Q: An arginine juts from a largely hydrophobic, helical patch on the target, an ArsR family transcriptional regulator from Actinomycetes. How does this nanobody meet it?

Target: MGHRAEPEHTDPADVPIQTALAALADPVRLQLVRELASADDWERACGTFNVPVGKAGLSHHFAVLRTAGLLEQRDKGPKRVNRLRRPEFEARFPGLLSLVLRDA

Starting nanobody: EVQLVESGGGLVQPGGSLRLSCAASGRISSIFIMGWFRQAPGQEREFVALILWSGSSTDYSDSAKGRFTISRDNAKNTVYLQMNSLKPEDTGVYFCAAVVRSPDGKFYWGQGTQVTVSS

In silico complex, binder last:
Amino acid sequence: MGHRAEPEHTDPADVPIQTALAALADPVRLQLVRELASADDWERACGTFNVPVGKAGLSHHFAVLRTAGLLEQRDKGPKRVNRLRRPEFEARFPGLLSLVLRDA
Amino acid sequence: EVQLVESGGGLVQPGGSLRLSCAASGRISSIFIMGWFRQAPGQEREFVALILWSGSSTDYSDSAKGRFTISRDNAKNTVYLQMNSLKPEDTGVYFCAAVVRSPDGKFYWGQGTQVTVSS
Repeated sequence: MGHRAEPEHTDPADVPIQTALAALADPVRLQLVRELASADDWERACGTFNVPVGKAGLSHHFAVLRTAGLLEQRDKGPKRVNRLRRPEFEARFPGLLSLVLRDA
Repeated sequence: EVQLVESGGGLVQPGGSLRLSCAASGRISSIFIMGWFRQAPGQEREFVALILWSGSSTDYSDSAKGRFTISRDNAKNTVYLQMNSLKPEDTGVYFCAAVVRSPDGKFYWGQGTQVTVSS
């Protein structure tokens, strides 16, 4: 058990559009979102993403994505696994995620 | 640094039309998305429409769908908002916004242009 507490998440219903757009504007975060969109929920553990950042940088990007209502994380034994909150985010911002993922 | 200049606001009767323009200058190659927001007195700034800087994908608020169209003229680095079937509820200051590709997702805002829909 390598984690201290459950990560904090923001309900997508409470996310301002500016926060969502800022989270999606970074190329690393956009790549993380794209990889999550291609995977089943909870399939991808934190260390499995193909992004050019170290562990500390990745943790920061995950926090930004959680605050933006895009990412849900949970602990499964020693690993932290990830889910793209696509249904919730689409309900909050219809069409936005699809727009950003197309040709991004 | 991105600079945004809006134009095209004015007074129009209900049911009328206006076309807003937003010219972008500066480091425009860093722009990810441009869009329009609006603000009525005493209200929060409200999303209206977005367009990817690539110029192909758009998104709209529920209140804008079917009445407003966002578009881009690549040669002029300008984004337009065509507003049709205007209602008094559309009254407000319309702001152009640009979101740049960056770790902090910085927003740049224009000065705003007033739209008043009134008999």

A: That residue, target Arg29, hydrogen-bonds to the backbone of binder Pro103, while binder phenylalanines and leucines cover target Ile17, Leu21, Leu24, Leu99 and Val100. All structures and outcomes here are computed, not measured. Numbering is sequential along each chain, and mutations are always the binder's.

Q: In CDR1, Phe32 rests on target Leu24, Ala25 and Val100, and Ile33 grazes Leu21, Leu99 and Val100. What do Phe32→Leu and Ile33→Tyr do?

A: Computed binding goes down sharply, leaving no reliable pose. Either mutation could be responsible.

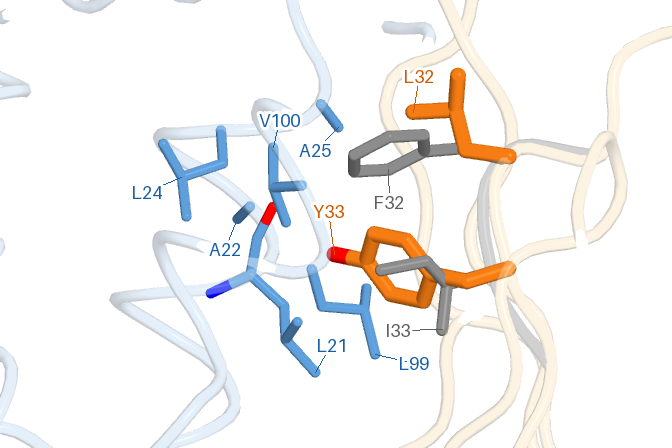
Phe32→Leu and Ile33→Tyr overlaid on the earlier pose near target Leu24 and Val100, with old side chains gray, new ones orange and target residues blue. Throughout, dashed lines are the polar contacts of just the one model drawn; the description keeps to bonds found in a majority of the models.

Q: In CDR3, Gly105 skims target Ala22 and Ala25, and Phe107 lies against Gln18 and Leu21. What about Gly105→Ile with Phe107→Trp?

A: This mutant comes out far behind in the prediction and cannot be placed confidently. The added bulk may crowd the helix.

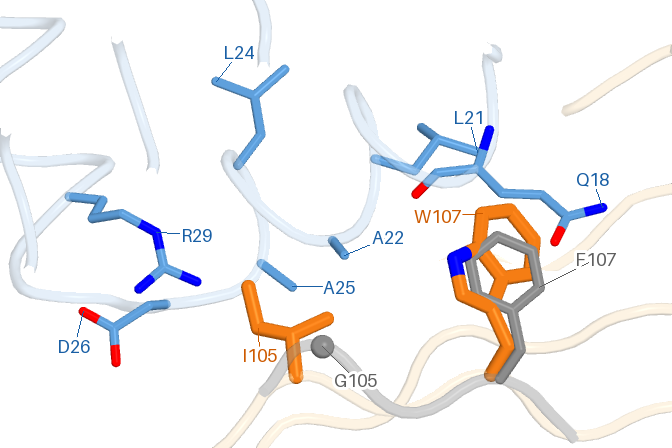
Gly105→Ile and Phe107→Trp overlaid on the earlier pose near target Gln18, Leu21 and Ala22.

Q: And Phe32→Leu alone, against target Leu24, Ala25 and Val100?

A: Computed binding again goes far down, with no dependable pose. Leucine is still hydrophobic, so the ring's breadth probably matters.

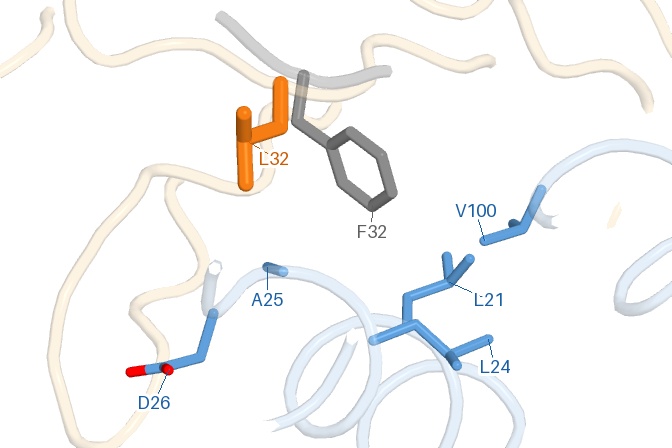
Phe32→Leu beside target Leu24, Ala25 and Val100.

Q: In CDR2, Leu52 contacts target Leu99, and Asp59 brushes Pro94 through Leu96, plus Leu99. Suppose Leu52→Glu and Asp59→Tyr join Gly105→Phe and Phe107→Leu?

A: The prediction puts them far behind, their placement uncertain. A charge against target Leu99 may hurt, but nothing separates the four effects.

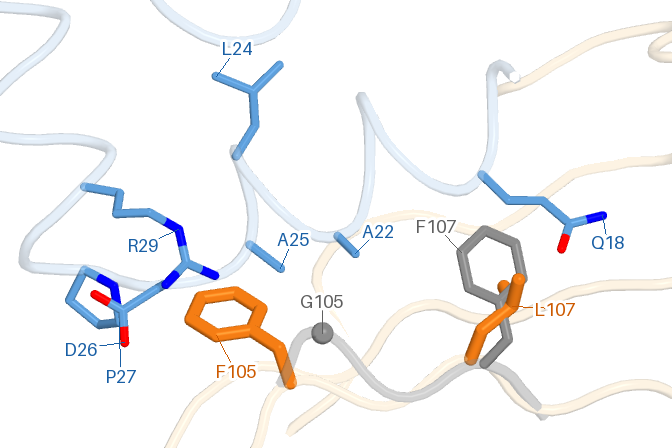
Gly105→Phe and Phe107→Leu overlaid on the earlier pose near target Gln18, Ala22 and Ala25.

Q: In CDR3, Ser102 lightly touches target Ala25, Asp26 and Arg29, and Asp104 grazes Ala22. How do Ser102→Pro and Asp104→Glu fare?

A: Computed binding goes down steeply, and no trustworthy pose emerges. Proline may distort the loop.

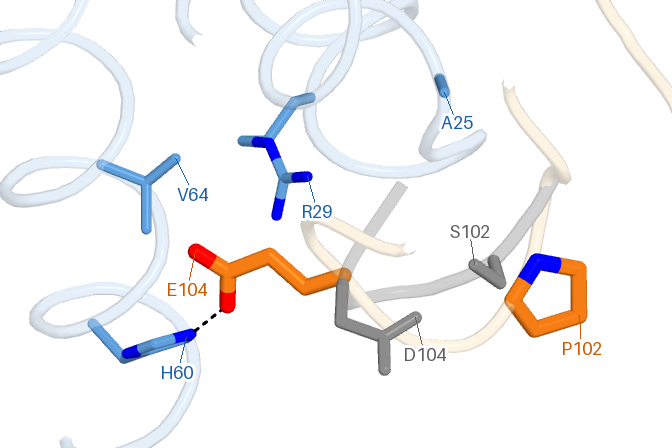
Ser102→Pro and Asp104→Glu with target Ala25, Arg29 and His60.

Q: Ser57 sits on target Leu99, and Gly105 borders Ala22 and Ala25. What of Ser57→Asp with Gly105→Asp?

A: They come out far behind in the prediction, without a settled pose. Carboxylates probably suit these nonpolar neighbors poorly.

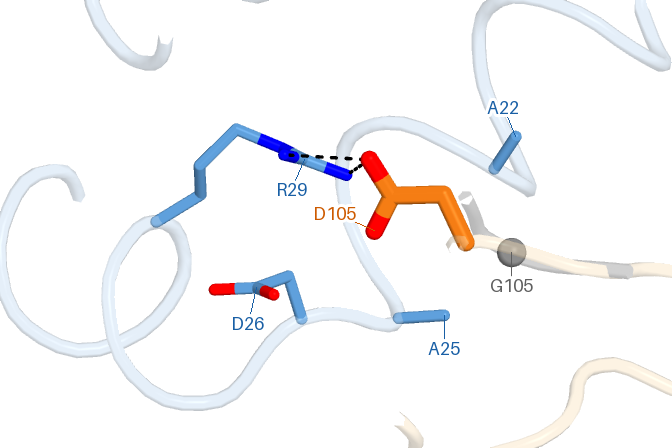
Gly105→Asp near target Ala22, Ala25 and Asp26.

Q: Neither Ile28 in CDR1 nor Gly55 in CDR2 keeps a target contact. What follows from Ile28→Thr and Gly55→Ser?

A: Computed binding goes up, making this the best design so far. Thr28 stays clear, Ser55 brushes target Asp103, and binder Leu52 gains target Val100 while binder Val99 loosens from target Leu21. CDR2 may sit better, though these small shifts explain little.

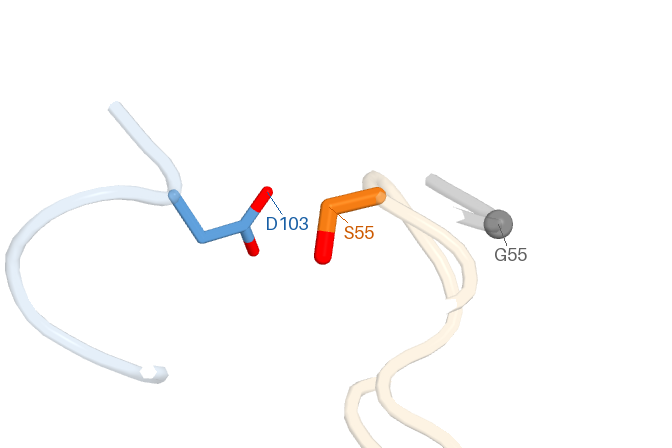
Gly55→Ser beside target Asp103.

Q: Ile31 has no steady contact, while Ser54 hydrogen-bonds to target Asp103. What about Ile31→Leu and Ser54→Lys?

A: The pair comes out ahead in the prediction and is kept. Leu31 stays clear, and Lys54 merely grazes target Asp103 and Ala104. Charge attraction may outweigh the lost hydrogen bond.

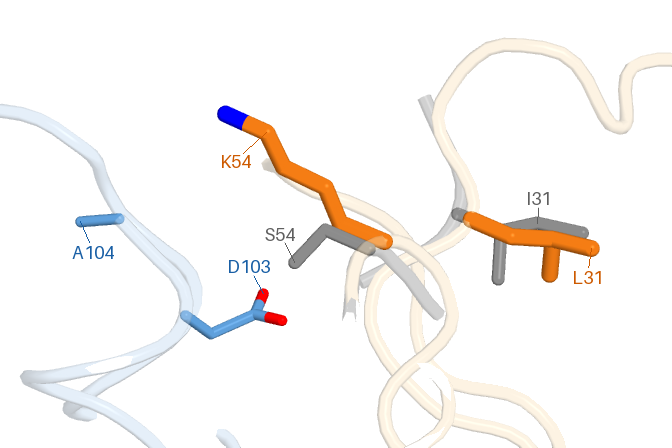
Ser54→Lys and Ile31→Leu with target Asp103 and Ala104.

Q: Leu50 covers target Leu21, and Leu52 covers Leu99, Val100 and Asp103. That aspartate hydrogen-bonds with binder Ser55 and forms a salt bridge with binder Arg101. What do Leu50→His, Leu52→Asp, Ser55→Asn and Arg101→Phe do?

A: Computed binding goes far down, with no credible pose. Removing a positive partner and adding an acid near target Asp103 is a plausible cause.

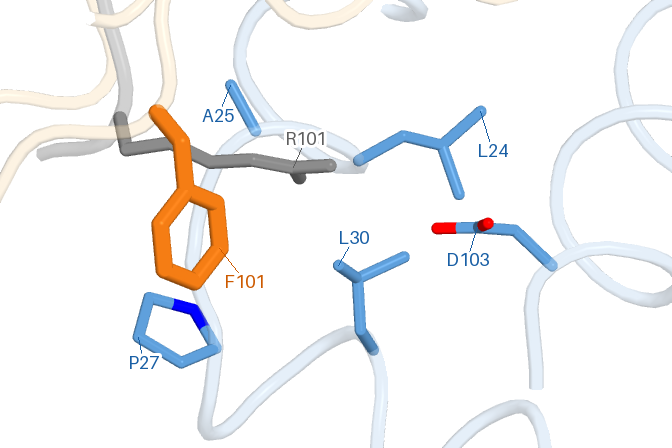
Arg101→Phe among target Ala25, Leu30 and Asp103.

Q: Val99, Ser102 and Asp104 skim the target between Ala22 and Arg29, while Phe107 covers target Gln18 and Leu21. How about Val99→Pro, Ser102→Ile, Asp104→Gly and Phe107→Ile?

A: This mutant lands far behind in the prediction. Pro99 meets target Leu21, Ile102 makes only light contact, and Gly104's backbone bonds to target Asp26 and Arg29. However, Ile107 trades target Leu21 for Ala22, and binder Pro103 loses its bond to Arg29, losses that may outweigh the gains.

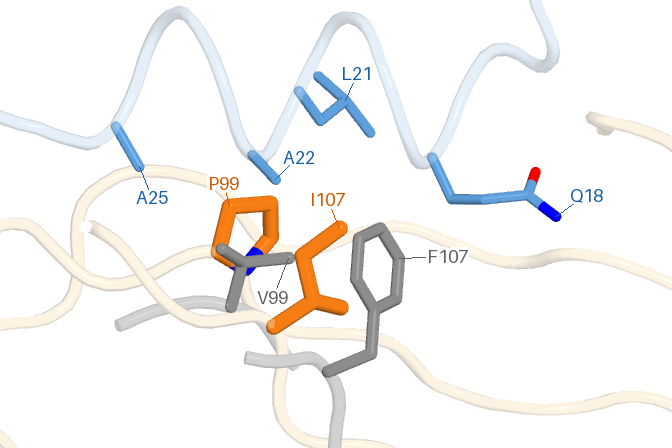
Phe107→Ile and Val99→Pro near target Gln18, Leu21 and Ala22.

Q: Leu52 and Asp59 now rest on target Leu99, Ser55 bonds to Asp103, and Ser102 grazes Ala25. What happens with Leu52→Gly, Ser55→Arg, Asp59→Tyr and Ser102→Gly?

A: Computed binding goes up, and all four carry forward. Tyr59 bonds to target Pro94's backbone and covers Pro94, Gly95, Leu96 and Leu99. Gly102 bonds backbone to backbone with target Ala25. Gly52 only brushes target Asp103, but Arg55 leans on it and the backbone of binder residues 53 to 56 bonds to it. These gains probably offset the lost packing, though no single mutation can be credited.

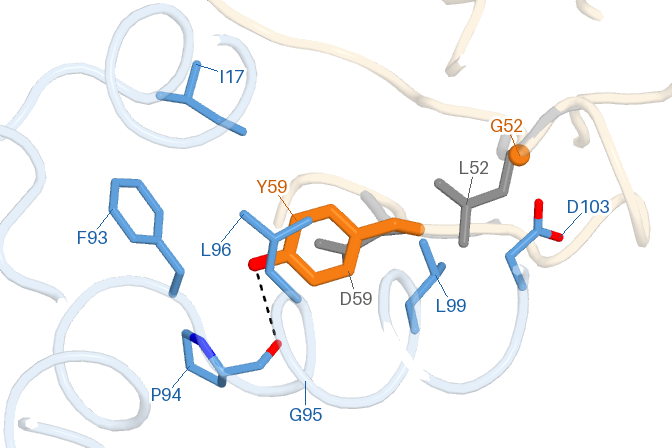
Asp59→Tyr and Leu52→Gly with target Pro94, Leu96, Leu99 and Asp103.

Q: Asp104 just reaches target Ala22. And Asp104→Gln?

A: The prediction is about level, so aspartate stays. Glutamine makes the same glancing contact, suggesting this charge matters little.

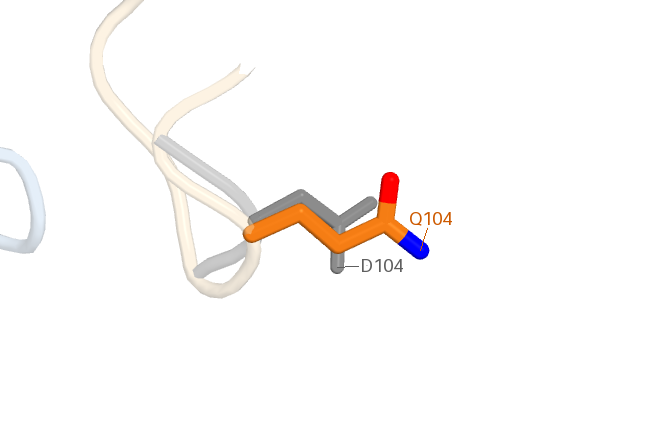
Asp104→Gln, with no target residue close enough to draw.

Q: Thr58 brushes target Leu99, Tyr59 bonds to Pro94, Pro103 bonds to Arg29, and Gly105 skims Ala22 and Ala25. What about Thr58→Asn, Tyr59→His, Pro103→Asp and Gly105→Tyr?

A: Computed binding goes down heavily, and the pose becomes uncertain. Disturbing two hydrogen-bonding positions together may be why.

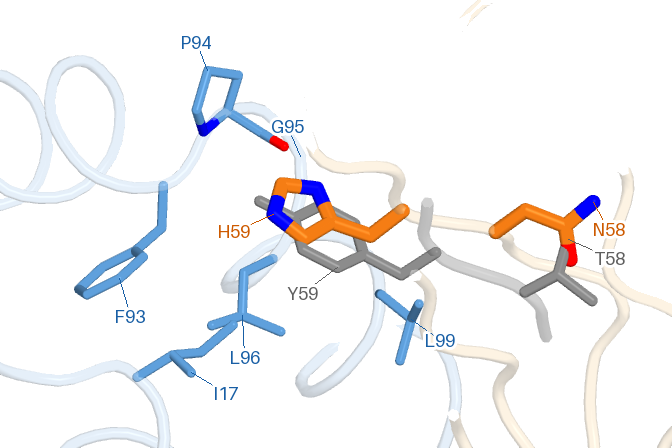
Tyr59→His and Thr58→Asn near target Pro94, Leu96 and Leu99.

Q: Gly52 hardly reaches target Asp103. What does the reversal Gly52→Leu do?

A: It comes out ahead in the prediction, becoming the best design so far. Leucine presses against target Leu99, Val100 and Asp103, while binder Trp53, Ser56 and Ser57 lose backbone bonds to Asp103. Filling this hydrophobic space appears worth more than those bonds, so the earlier gain probably came despite glycine.

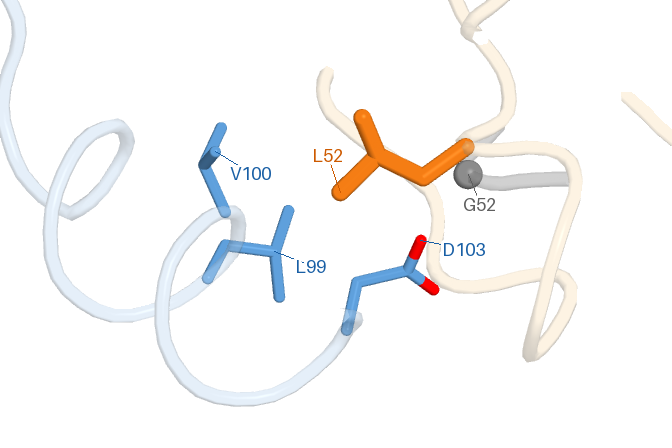
Gly52→Leu beside target Leu99, Val100 and Asp103.

Q: Ile33 grazes target Leu21, and Arg101 pairs with Asp103. How do Ile33→Pro and Arg101→Asp fare?

A: Computed binding goes far down. Pro33 has no steady contact, Asp101 only brushes target Ala25, and binder Lys54 loses its packing against target Asp103. The broken salt bridge is a likely cause, though proline may contribute.

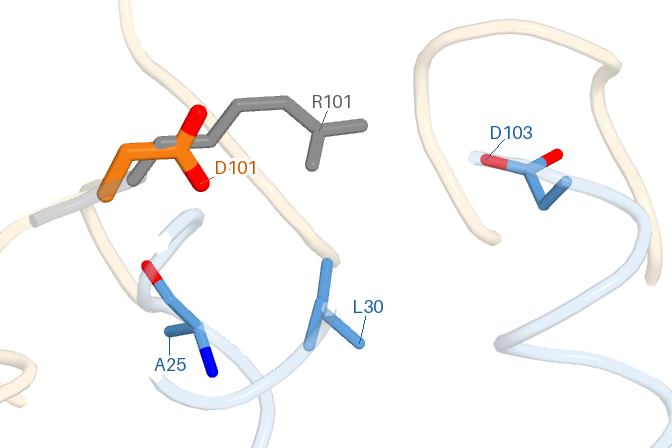
Arg101→Asp with target Ala25, Leu30 and Asp103.

Q: Val99 and Gly105 both skim target Ala25, the latter also Ala22. What of Val99→Trp with Gly105→Ile?

A: The mutant comes out behind in the prediction. Trp99 bonds to target Gln18's backbone and covers Leu21 and Ala22, while Ile105 reaches target Ala22 and Val64. But binder Phe32 loses target Val100, and binder Phe107 loses target Leu21, so the bulk seems to displace existing packing.

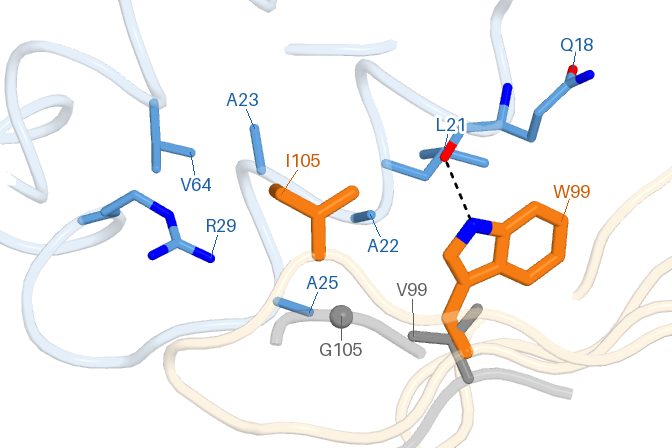
Gly105→Ile and Val99→Trp near target Gln18, Leu21, Ala22 and Val64.

Q: Arg55 bonds to target Arg102 and Asp103, Ser57 rests on Leu99, Tyr59 bonds to Pro94, and Gly102 to Ala25. What about Arg55→Gly, Ser57→Gly, Tyr59→Asp and Gly102→Ser?

A: Computed binding goes down sharply. Gly55 loses steady contact, the other three touch only lightly, and binder Leu52 slips off target Val100. The lost bonds and packing probably matter collectively.

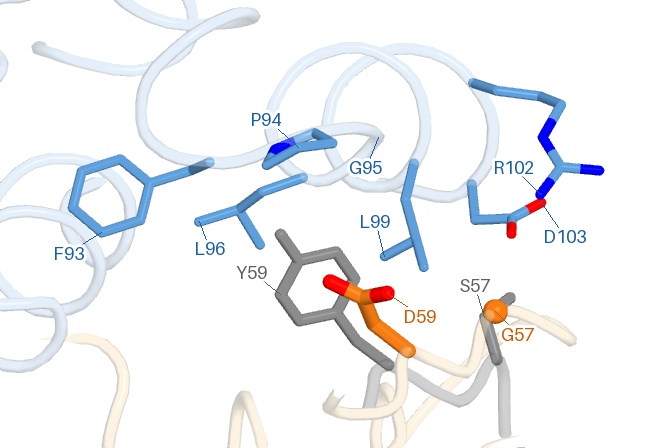
Tyr59→Asp and Ser57→Gly near target Pro94, Leu99 and Asp103.

Q: Which design is best overall?

A: The one carrying Ile28→Thr, Ile31→Leu, Ser54→Lys, Gly55→Arg, Asp59→Tyr and Ser102→Gly. It comes out far ahead of the start in the prediction, with a confidently modelled interface.

Its sequence: EVQLVESGGGLVQPGGSLRLSCAASGRTSSLFIMGWFRQAPGQEREFVALILWKRSSTYYSDSAKGRFTISRDNAKNTVYLQMNSLKPEDTGVYFCAAVVRGPDGKFYWGQGTQVTVSS

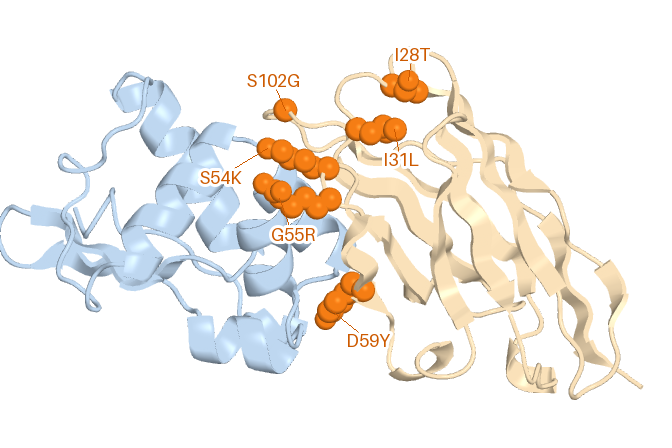
The whole final complex, target pale blue and binder pale orange, with side chains that differ from the start as orange spheres.

Q: What does this target want from a binder?

A: The predictions favor hydrophobic cover for its helices: binder Phe37 and Phe47 on target Ile17, Leu50 and Phe107 on target Leu21, Phe32 on target Leu24 and Val100, and Leu52 on target Leu99 and Val100. Single mutations support the ring at 32 and the leucine at 52.

Around that core, on evidence from combined mutations, they favor binder Lys54, Arg55 and Arg101 near target Asp103, Tyr59 on the target's Pro94 loop, and Gly102 and Pro103 offering backbone bonds to target Ala25 and Arg29. They disfavor combinations that put acids at binder positions 52, 57 or 101, enlarge Gly105, or replace Phe107.